The target is ProQ, an RNA chaperone from Haemophilus influenzae. Its binding site spans helices and loops in the first part of the chain and strands near the C-terminus, and the binder is a helical miniprotein of 92 residues.

Target sequence: MQTEVQKLTNAKAIITYLAEKFPLCFVLEGEAKPLKIGLFQDLAEALQDDERVSKTQLRQALRQYTSNWRYLYGCREGAVRVDLQGNPAGVLDAEHVAHAAQQLAEAKARFAEKRAAAKKAQQKKHPRKPANKNLKKESKLSLSAVDFSQISVGSVVKVKAGDNAKKATVVEVLKDSARVELENGLIMNVAADRLFA

Starting binder: SEVMMLLRQIRRQAQMIIDKIIRRGSSKENIEISDEIVELFEKMIKRVMRAKRKGPLSEKEEERLIDEINETAEDIQELENFSQELYLKANQ

Predicted starting complex, target first:
């Protein structure tokens, strides 16, 4: 039986599945605990009959899980590793603590660089307003705010996201906000003051 | 297709994270982070649609596209990490 062709599952989906199967070991929120040394072998054995995941996918998922900020935060001095059942499986040594701290610092630096670059590209695509604010060249900012009391399910609105306006359809009206569906299928809960016509 | 299935999975991830960030509060920073996640997903959809407009994808082209989608998913997760860190600091 060929088990090596299953490679198209998102690593996040596999991590979610692992947290469902082994909830005392894997977490999706909050601070994670360091994993038992050799946990991959335990995991591969426990899931050897599960054709939805391959050993390659499990390795990739574990690599992504253990490089996440949540996990690296948990690799502090004195932290205790956990096995698949949540039992203690050894104390983190000082070298791993130092490596995790360095790894986290590097991840934060890369994130800050990527975010700054993305914002600069966004500004280049939508240049900053001129010093004279009487120039009304931002067509989306010149749109009238919508009268929220007249919004209903099915209303087509625009949502201000940064310097852009995105077309959306109201799917639920709340007290001071609305849930709207964007063209890309994402649903946002948007305050009334961010809705335009 | 396998690319479209992965896009649906990433949309679900993005949706869960956006909801989580907004539940932490409607601060200017959380709104900005939520909007950045929307932009990342929209950019990925446009990238996929552009690639498929050229005709059927080769196996190598499909693998590269899948890698790019997974990179986007990681970027979205990092934005959630940043929002969580801000929330924890504000509530210490």
């Amino acid at each position: 039986m060929q088990t090596e062709v299953q490679k198209l599952t998102n690593a996040k989906a596999i991590i979610t599945y692992l947290a469902e199967k082994f909830p005392l070991c894997f977490v999706l929120e909050g601070e994670a605990k360091p994993l038992k040394i050799g946990l991959f072998q335990d995991l591969a054995e426990a899931l050897q009959d599960d054709e939805r995941v391959s050993k390659t996918q499990l390795r990739q998922a574990l690599r992504q899980y253990t490089s996440n900020w949540r996990y690296l935060y948990g690799c502090r001095e004195g932290a205790v590793r956990v096995d698949l059942q949540g039992n203690p499986a050894g104390v983190l040594d000082a070298e791993h603590v130092a490596h995790a701290a360095q790894q986290l610092a590097e991840a934060k630096a890369r994130f800050a660089e990527k975010r700054a670059a993305a914002k600069k590209a966004q500004q280049k695509k939508h240049p900053r307003k001129p010093a004279n604010k009487n120039l009304k060249k931002e067509s989306k900012l010149s749109l009238s705010a919508v009268d929220f009391s007249q919004i209903s399910v099915g209303s087509v609105v625009k949502v201000k996201a940064g310097d852009n306006a995105k077309k959306a359809t109201v799917v639920e009206v709340l007290k001071d906000s609305a849930r709207v569906e964007l063209e890309n299928g994402l649903i946002m809960n948007v305050a009334a003051d961010r809705l335009f016509a | 297709s396998e690319v479209m299935m992965l896009l649906r999975q990433i949309r679900r991830q993005a949706q869960m994270i956006i909801d989580k960030i907004i539940r932490r509060g409607s601060s200017k920073e959380n709104i900005e982070i939520s909007d950045e996640i929307v932009e990342l997903f929209e950019k990925m959809i446009k990238r996929v649609m552009r690639a498929k407009r050229k005709g059927p994808l080769s196996e190598k082209e499909e693998e590269r596209l899948i890698d790019e989608i997974n990179e986007t998913a990681e970027d979205i997760q990092e934005l959630e990490n940043f929002s969580q860190e801000l929330y924890l600091k504000a509530n210490q």

All structures and outcomes here come from comparing computed models, not from measurement. Each trial alters the current lead, initially the starting binder, and its swaps are kept only if the variant ranks higher.

How would binding shift if the binder took on E80R? It would probably weaken, by prediction. Binder Glu80, on helix 3, forms a salt bridge with target Arg70. Arginine pairs with target Glu29 instead but puts a positive charge beside Arg70, and the binder shifts position, plausibly through repulsion.

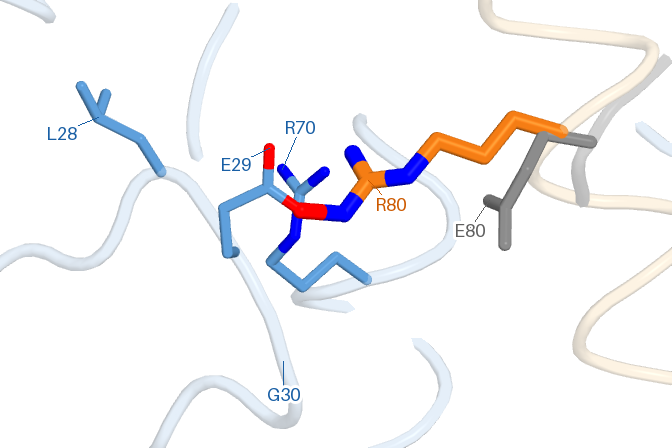
E80R is shown with the old side chain in gray, the new in orange, and target Glu29 and Arg70 in blue. The close-ups each come from a single predicted structure, whose polar contacts are dashed; the discussion ignores those that don't recur across predictions.

Does the I22E variant outperform the current lead? Yes, it is predicted to, and it becomes the lead. Binder Ile22, on helix 1, has no lasting target contact. Glutamate forms a salt bridge with target Arg179, rests against Asn189 and hydrogen-bonds to its backbone. Giving an idle position polar partners likely explains the gain.

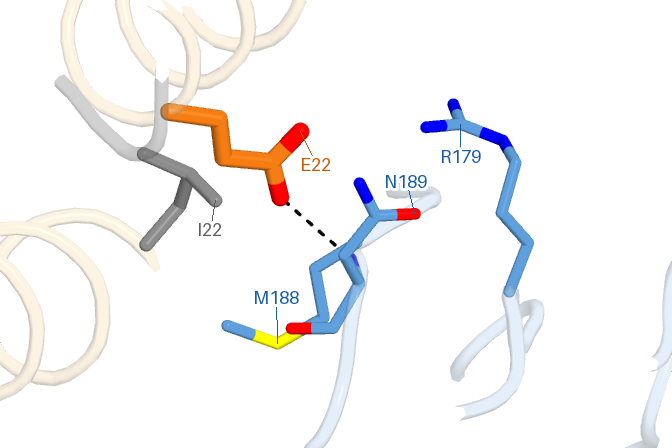
I22E is shown with target Arg179, Met188 and Asn189.

Is R11H with I31Q predicted to strengthen or weaken binding? Neither; it stays about the same. On helix 1, histidine lies against target Gly185 and Leu186 as arginine does, adding a hydrogen bond to the Gly185 backbone. On helix 2, glutamine turns a glancing contact with target Arg194 into a hydrogen bond. Extra bonds do not guarantee a gain.

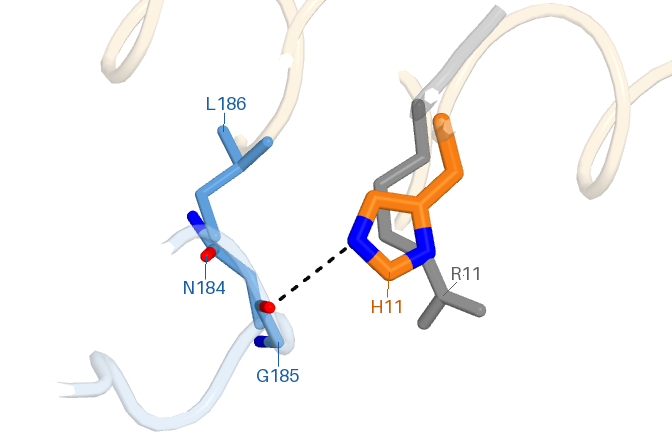
R11H appears with target Asn184, Gly185 and Leu186.

Would I45Y with Q77N leave the target bound more firmly? Yes, slightly more firmly in the prediction, and both swaps are kept. On helix 2, tyrosine sits against target Asn184, as isoleucine does. On helix 3, the shorter asparagine trades a hydrogen bond to target Lys12 for contact with Gln64. Either swap could be responsible.

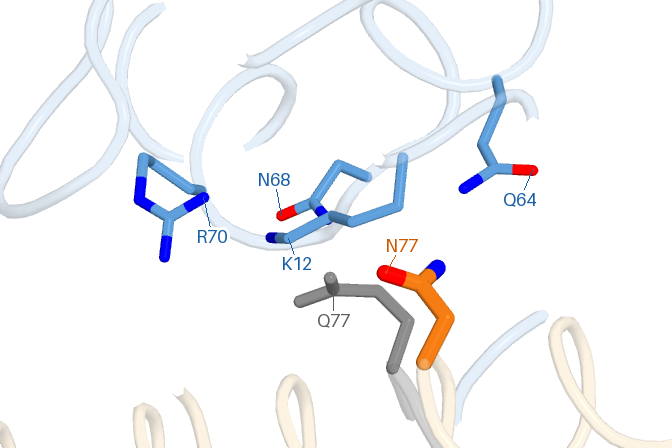
Q77N is drawn with target Lys12, Gln64 and Asn68.

How would binding change with Q13T and E36Q? It is predicted to weaken. Threonine on helix 1 keeps the contact with target Lys12, but neutralizing binder Glu36 on helix 2 removes its salt bridge to target Arg115. That loss seems the likelier cause, though neither swap is tested alone.

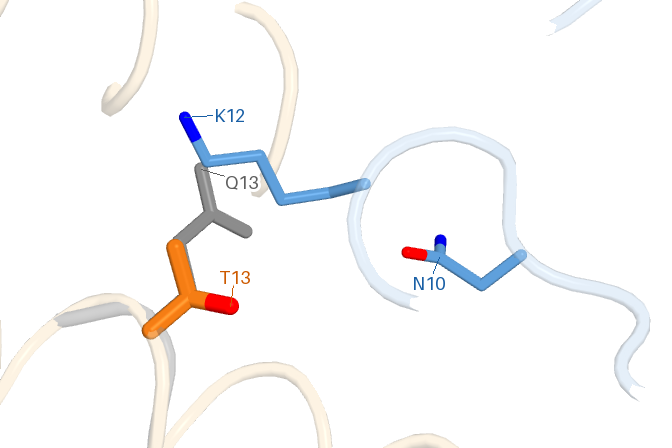
Q13T is shown with target Asn10 and Lys12.

Does Q13D with D35Y outperform the current lead? No, it is predicted to underperform. Aspartate at binder position 13 still touches target Lys12. On helix 2, tyrosine gives up a salt bridge to target Arg194 while spreading over Val159, Ala161, Met188 and Arg194 and bonding to the Lys160 backbone. These contacts do not settle which swap hurts.

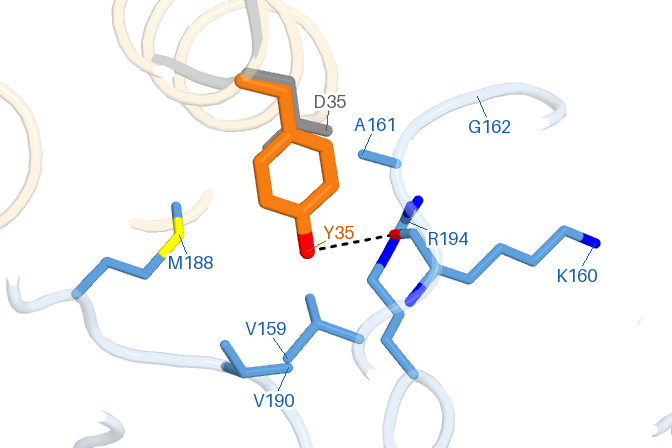
D35Y appears with target Val159, Lys160, Ala161, Met188 and Arg194.

Is M5N with E80D expected to strengthen or weaken binding? Neither; predicted binding holds about level. Binder Met5, on helix 1, leans on target Gln6, whereas asparagine hydrogen-bonds to it and to the Lys7 backbone. Binder Asp80 preserves the salt bridges to target Lys12 and Arg70, suggesting that charge matters more than length there.

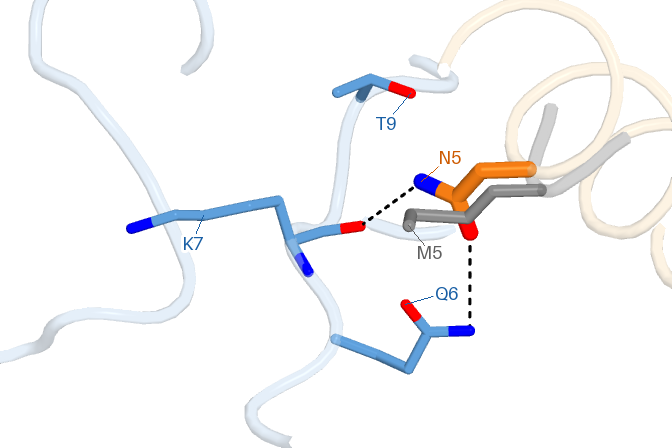
M5N is drawn with target Gln6, Lys7 and Thr9.

Would Q9H with E80Y hold the target more firmly? No, less firmly, as modelled. Binder Gln9, on helix 1, hydrogen-bonds to the target backbone at Lys7 and Asn10, while histidine only grazes Asn10. Binder Tyr80 exchanges its salt bridges for a hydrogen bond to target Glu29. Either loss could matter.

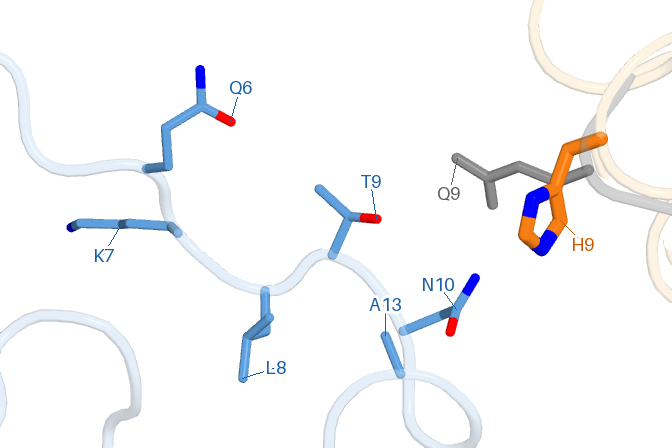
Q9H is shown with target Lys7, Thr9 and Asn10.

What would happen to binding with R11S and A14Q? It is predicted to weaken greatly. Binder Arg11 bonds to the backbone of target Asn184 and lies along Gly185 and Leu186, while serine hardly reaches Asn184. Nearby on helix 1, glutamine presses on target Leu186, which alanine only brushes. Lost reach, added crowding or both may be responsible.

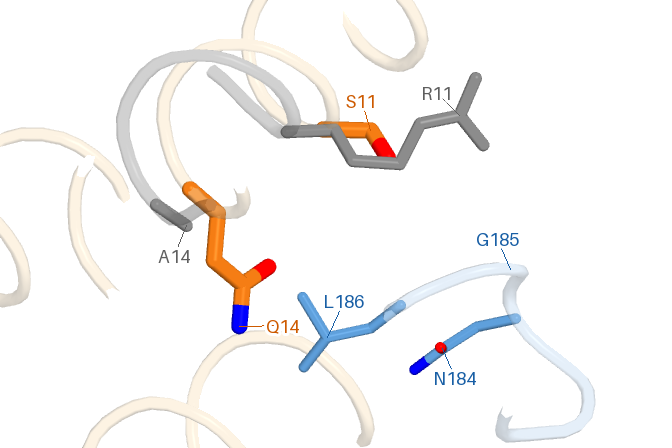
R11S and A14Q appear with target Asn184, Gly185 and Leu186.

Does E39D with E42Y outperform the current lead? No, they are predicted to perform alike. Both glutamates, on binder helix 2, form salt bridges with target Lys166. Aspartate keeps its bridge, though close to the negative target Asp163, while tyrosine simply rests against the lysine. One acidic partner may be enough for Lys166.

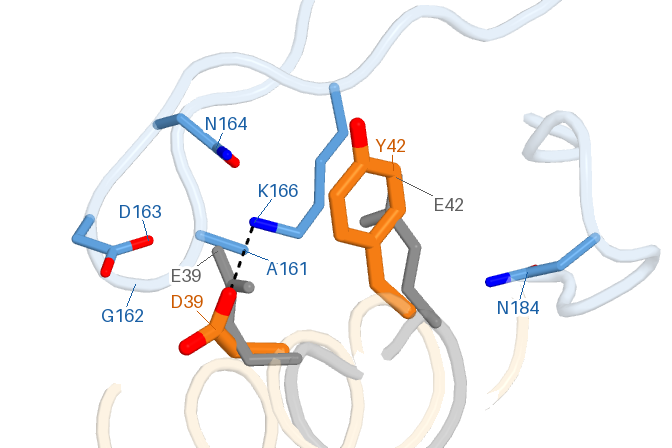
E39D and E42Y are drawn with target Gly162, Asp163 and Lys166.

Is I10Q with E85F predicted to strengthen or weaken binding? Probably to weaken it. On helix 1, glutamine loses isoleucine's contact with target Asn10. On helix 3, phenylalanine lies against target Trp69, Tyr73 and Lys108 but cannot reproduce glutamate's hydrogen bond to Tyr73 or salt bridge to Lys108. Packing alone may be a poor substitute.

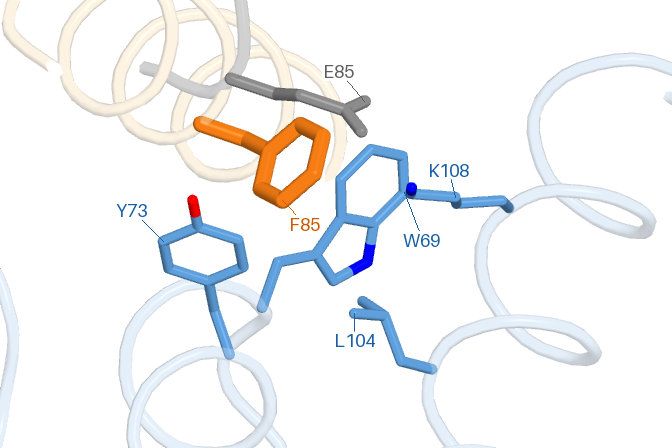
E85F is shown with target Trp69, Tyr73 and Lys108.

Would E78W with F82Y leave the target more firmly bound? No, the predicted grip is looser. On helix 3, tryptophan drops a salt bridge to target Lys114 and extends its contact from Phe111 to Trp69, Leu104 and Ala107. Binder Phe82 touches target Trp69, Phe111 and Arg115, but tyrosine retains only Trp69. The binder shifts, perhaps to accommodate the bulk.

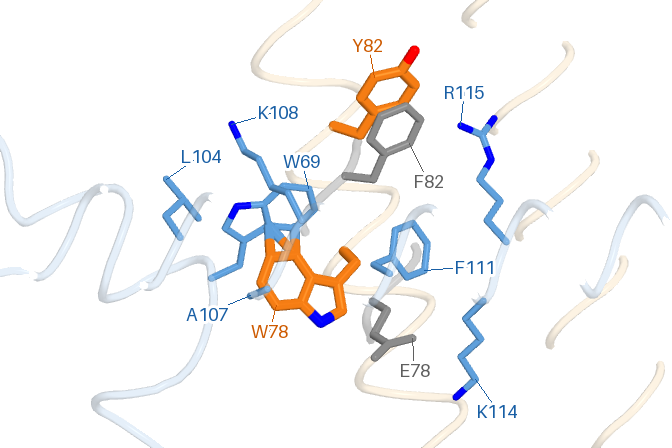
E78W and F82Y appear with target Trp69, Phe111, Lys114 and Arg115.

How would binding respond to M5S and N81H? It is expected to weaken slightly. Serine loses methionine's contact with target Gln6. On helix 3, histidine keeps asparagine's hydrogen bond to target Asn68 but not the one to the Trp69 backbone. Either small loss could account for the dip.

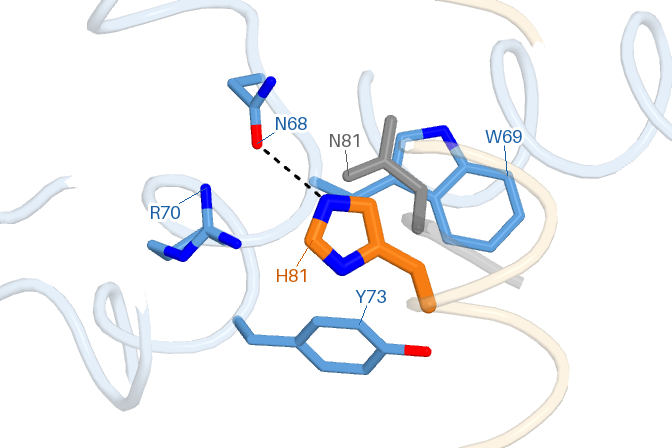
N81H is drawn with target Asn68, Trp69 and Arg70.

Does I31L with E42D beat the current lead? No, it is predicted to bind less well. Leucine, like isoleucine, only skims target Arg194, while aspartate keeps the salt bridge to target Lys166 and adds a hydrogen bond to Asn184. These contacts do not explain the drop, though binder Lys43 and Lys46 now approach target lysines and may repel them.

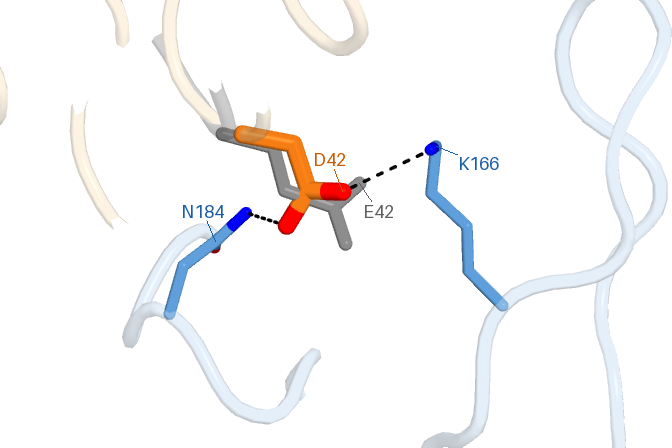
E42D is shown with target Lys166 and Asn184.

Is L6Y with E78D predicted to strengthen or weaken binding? It is predicted to strengthen it, and both swaps join the lead. On helix 1, leucine touches target Thr9 and Asn10, tyrosine only Thr9. Aspartate stays against target Phe111 but loses the Lys114 salt bridge. Neither change explains the gain directly, but binder Met5, Gln9 and Gln13 add contacts with target Thr9 or Asn10, so helix 1 may sit better.

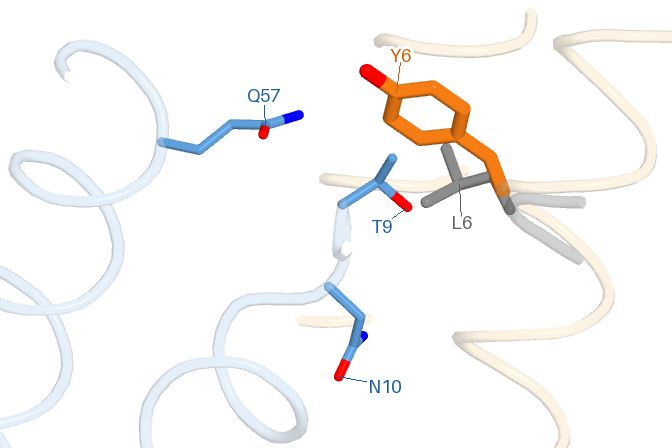
L6Y appears with target Thr9, Asn10 and Gln57.

Would E36Y with F82W hold the target more firmly? No, far less firmly, by prediction. Tyrosine forfeits the salt bridge to target Arg115, and tryptophan keeps target Trp69 and Phe111 but also loses Arg115. Every variant at either binder position gives up an Arg115 interaction and fares worse, which points to that residue's importance.

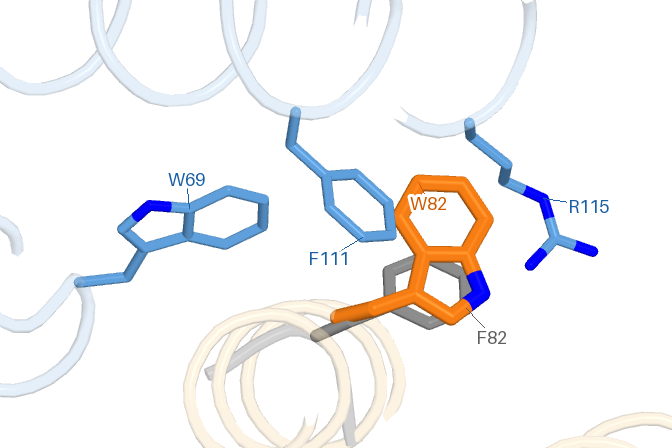
F82W is drawn with target Trp69, Phe111 and Arg115.

How would binding shift with D35I and L79Q? It is predicted to stay about the same. Isoleucine remains against target Ala161 without the Arg194 salt bridge, and on helix 3 glutamine touches target Phe111 as leucine does. That bridge appears dispensable, so its loss alone is unlikely to explain the earlier result involving D35Y.

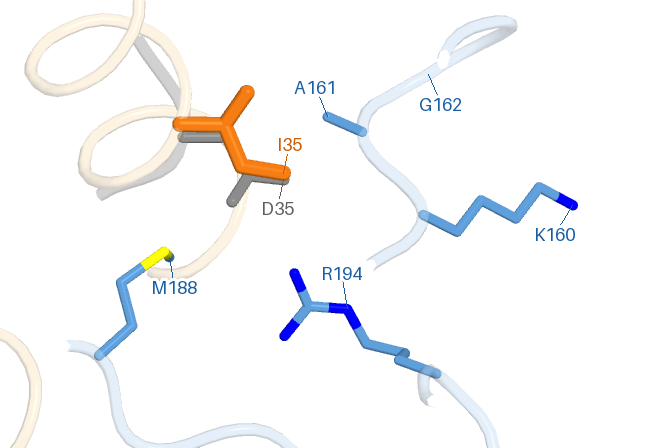
D35I is shown with target Ala161, Met188 and Arg194.

The best design of the series carries I22E, I45Y, Q77N, L6Y and E78D. It is predicted to bind far better than the start, with a confidently modelled interface.

Final binder: SEVMMYLRQIRRQAQMIIDKIERRGSSKENIEISDEIVELFEKMYKRVMRAKRKGPLSEKEEERLIDEINETAEDINDLENFSQELYLKANQ

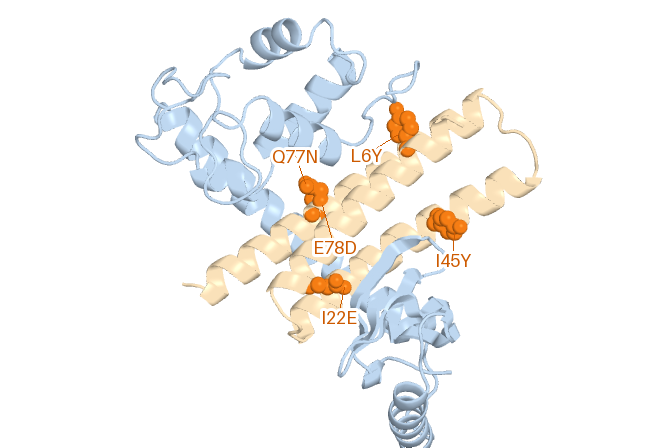
The final complex shows the target in pale blue and the binder in pale orange, with side chains that differ from the start as orange spheres.

What, then, does this target want? The predictions favor acidic side chains facing its lysines and arginines: binder Glu36 at target Arg115, an acid at position 80 near target Lys12 and Arg70, probably Glu85 at target Lys108, and an acidic partner for target Lys166. Binder Glu22 is the only gain traced to a single swap. In the final model it holds target Met188 and Asn189, although the Arg179 bridge is absent.

They also favor binder Phe82 against target Trp69, Phe111 and Arg115, amides at binder positions 9 and 81 that bond to the target backbone, and enough reach at position 11 to meet target Gly185 and Leu186. Binder Tyr6 with Asp78 helps as a pair, as does Tyr45 with Asn77, slightly. All these preferences rest on paired swaps, so individual credit is uncertain.

The predictions discourage giving up the contacts with target Arg115, placing larger rings at binder position 82 and, probably, putting a positive charge beside target Arg70. A bulky side chain that touches more of the target does not by itself make a better design.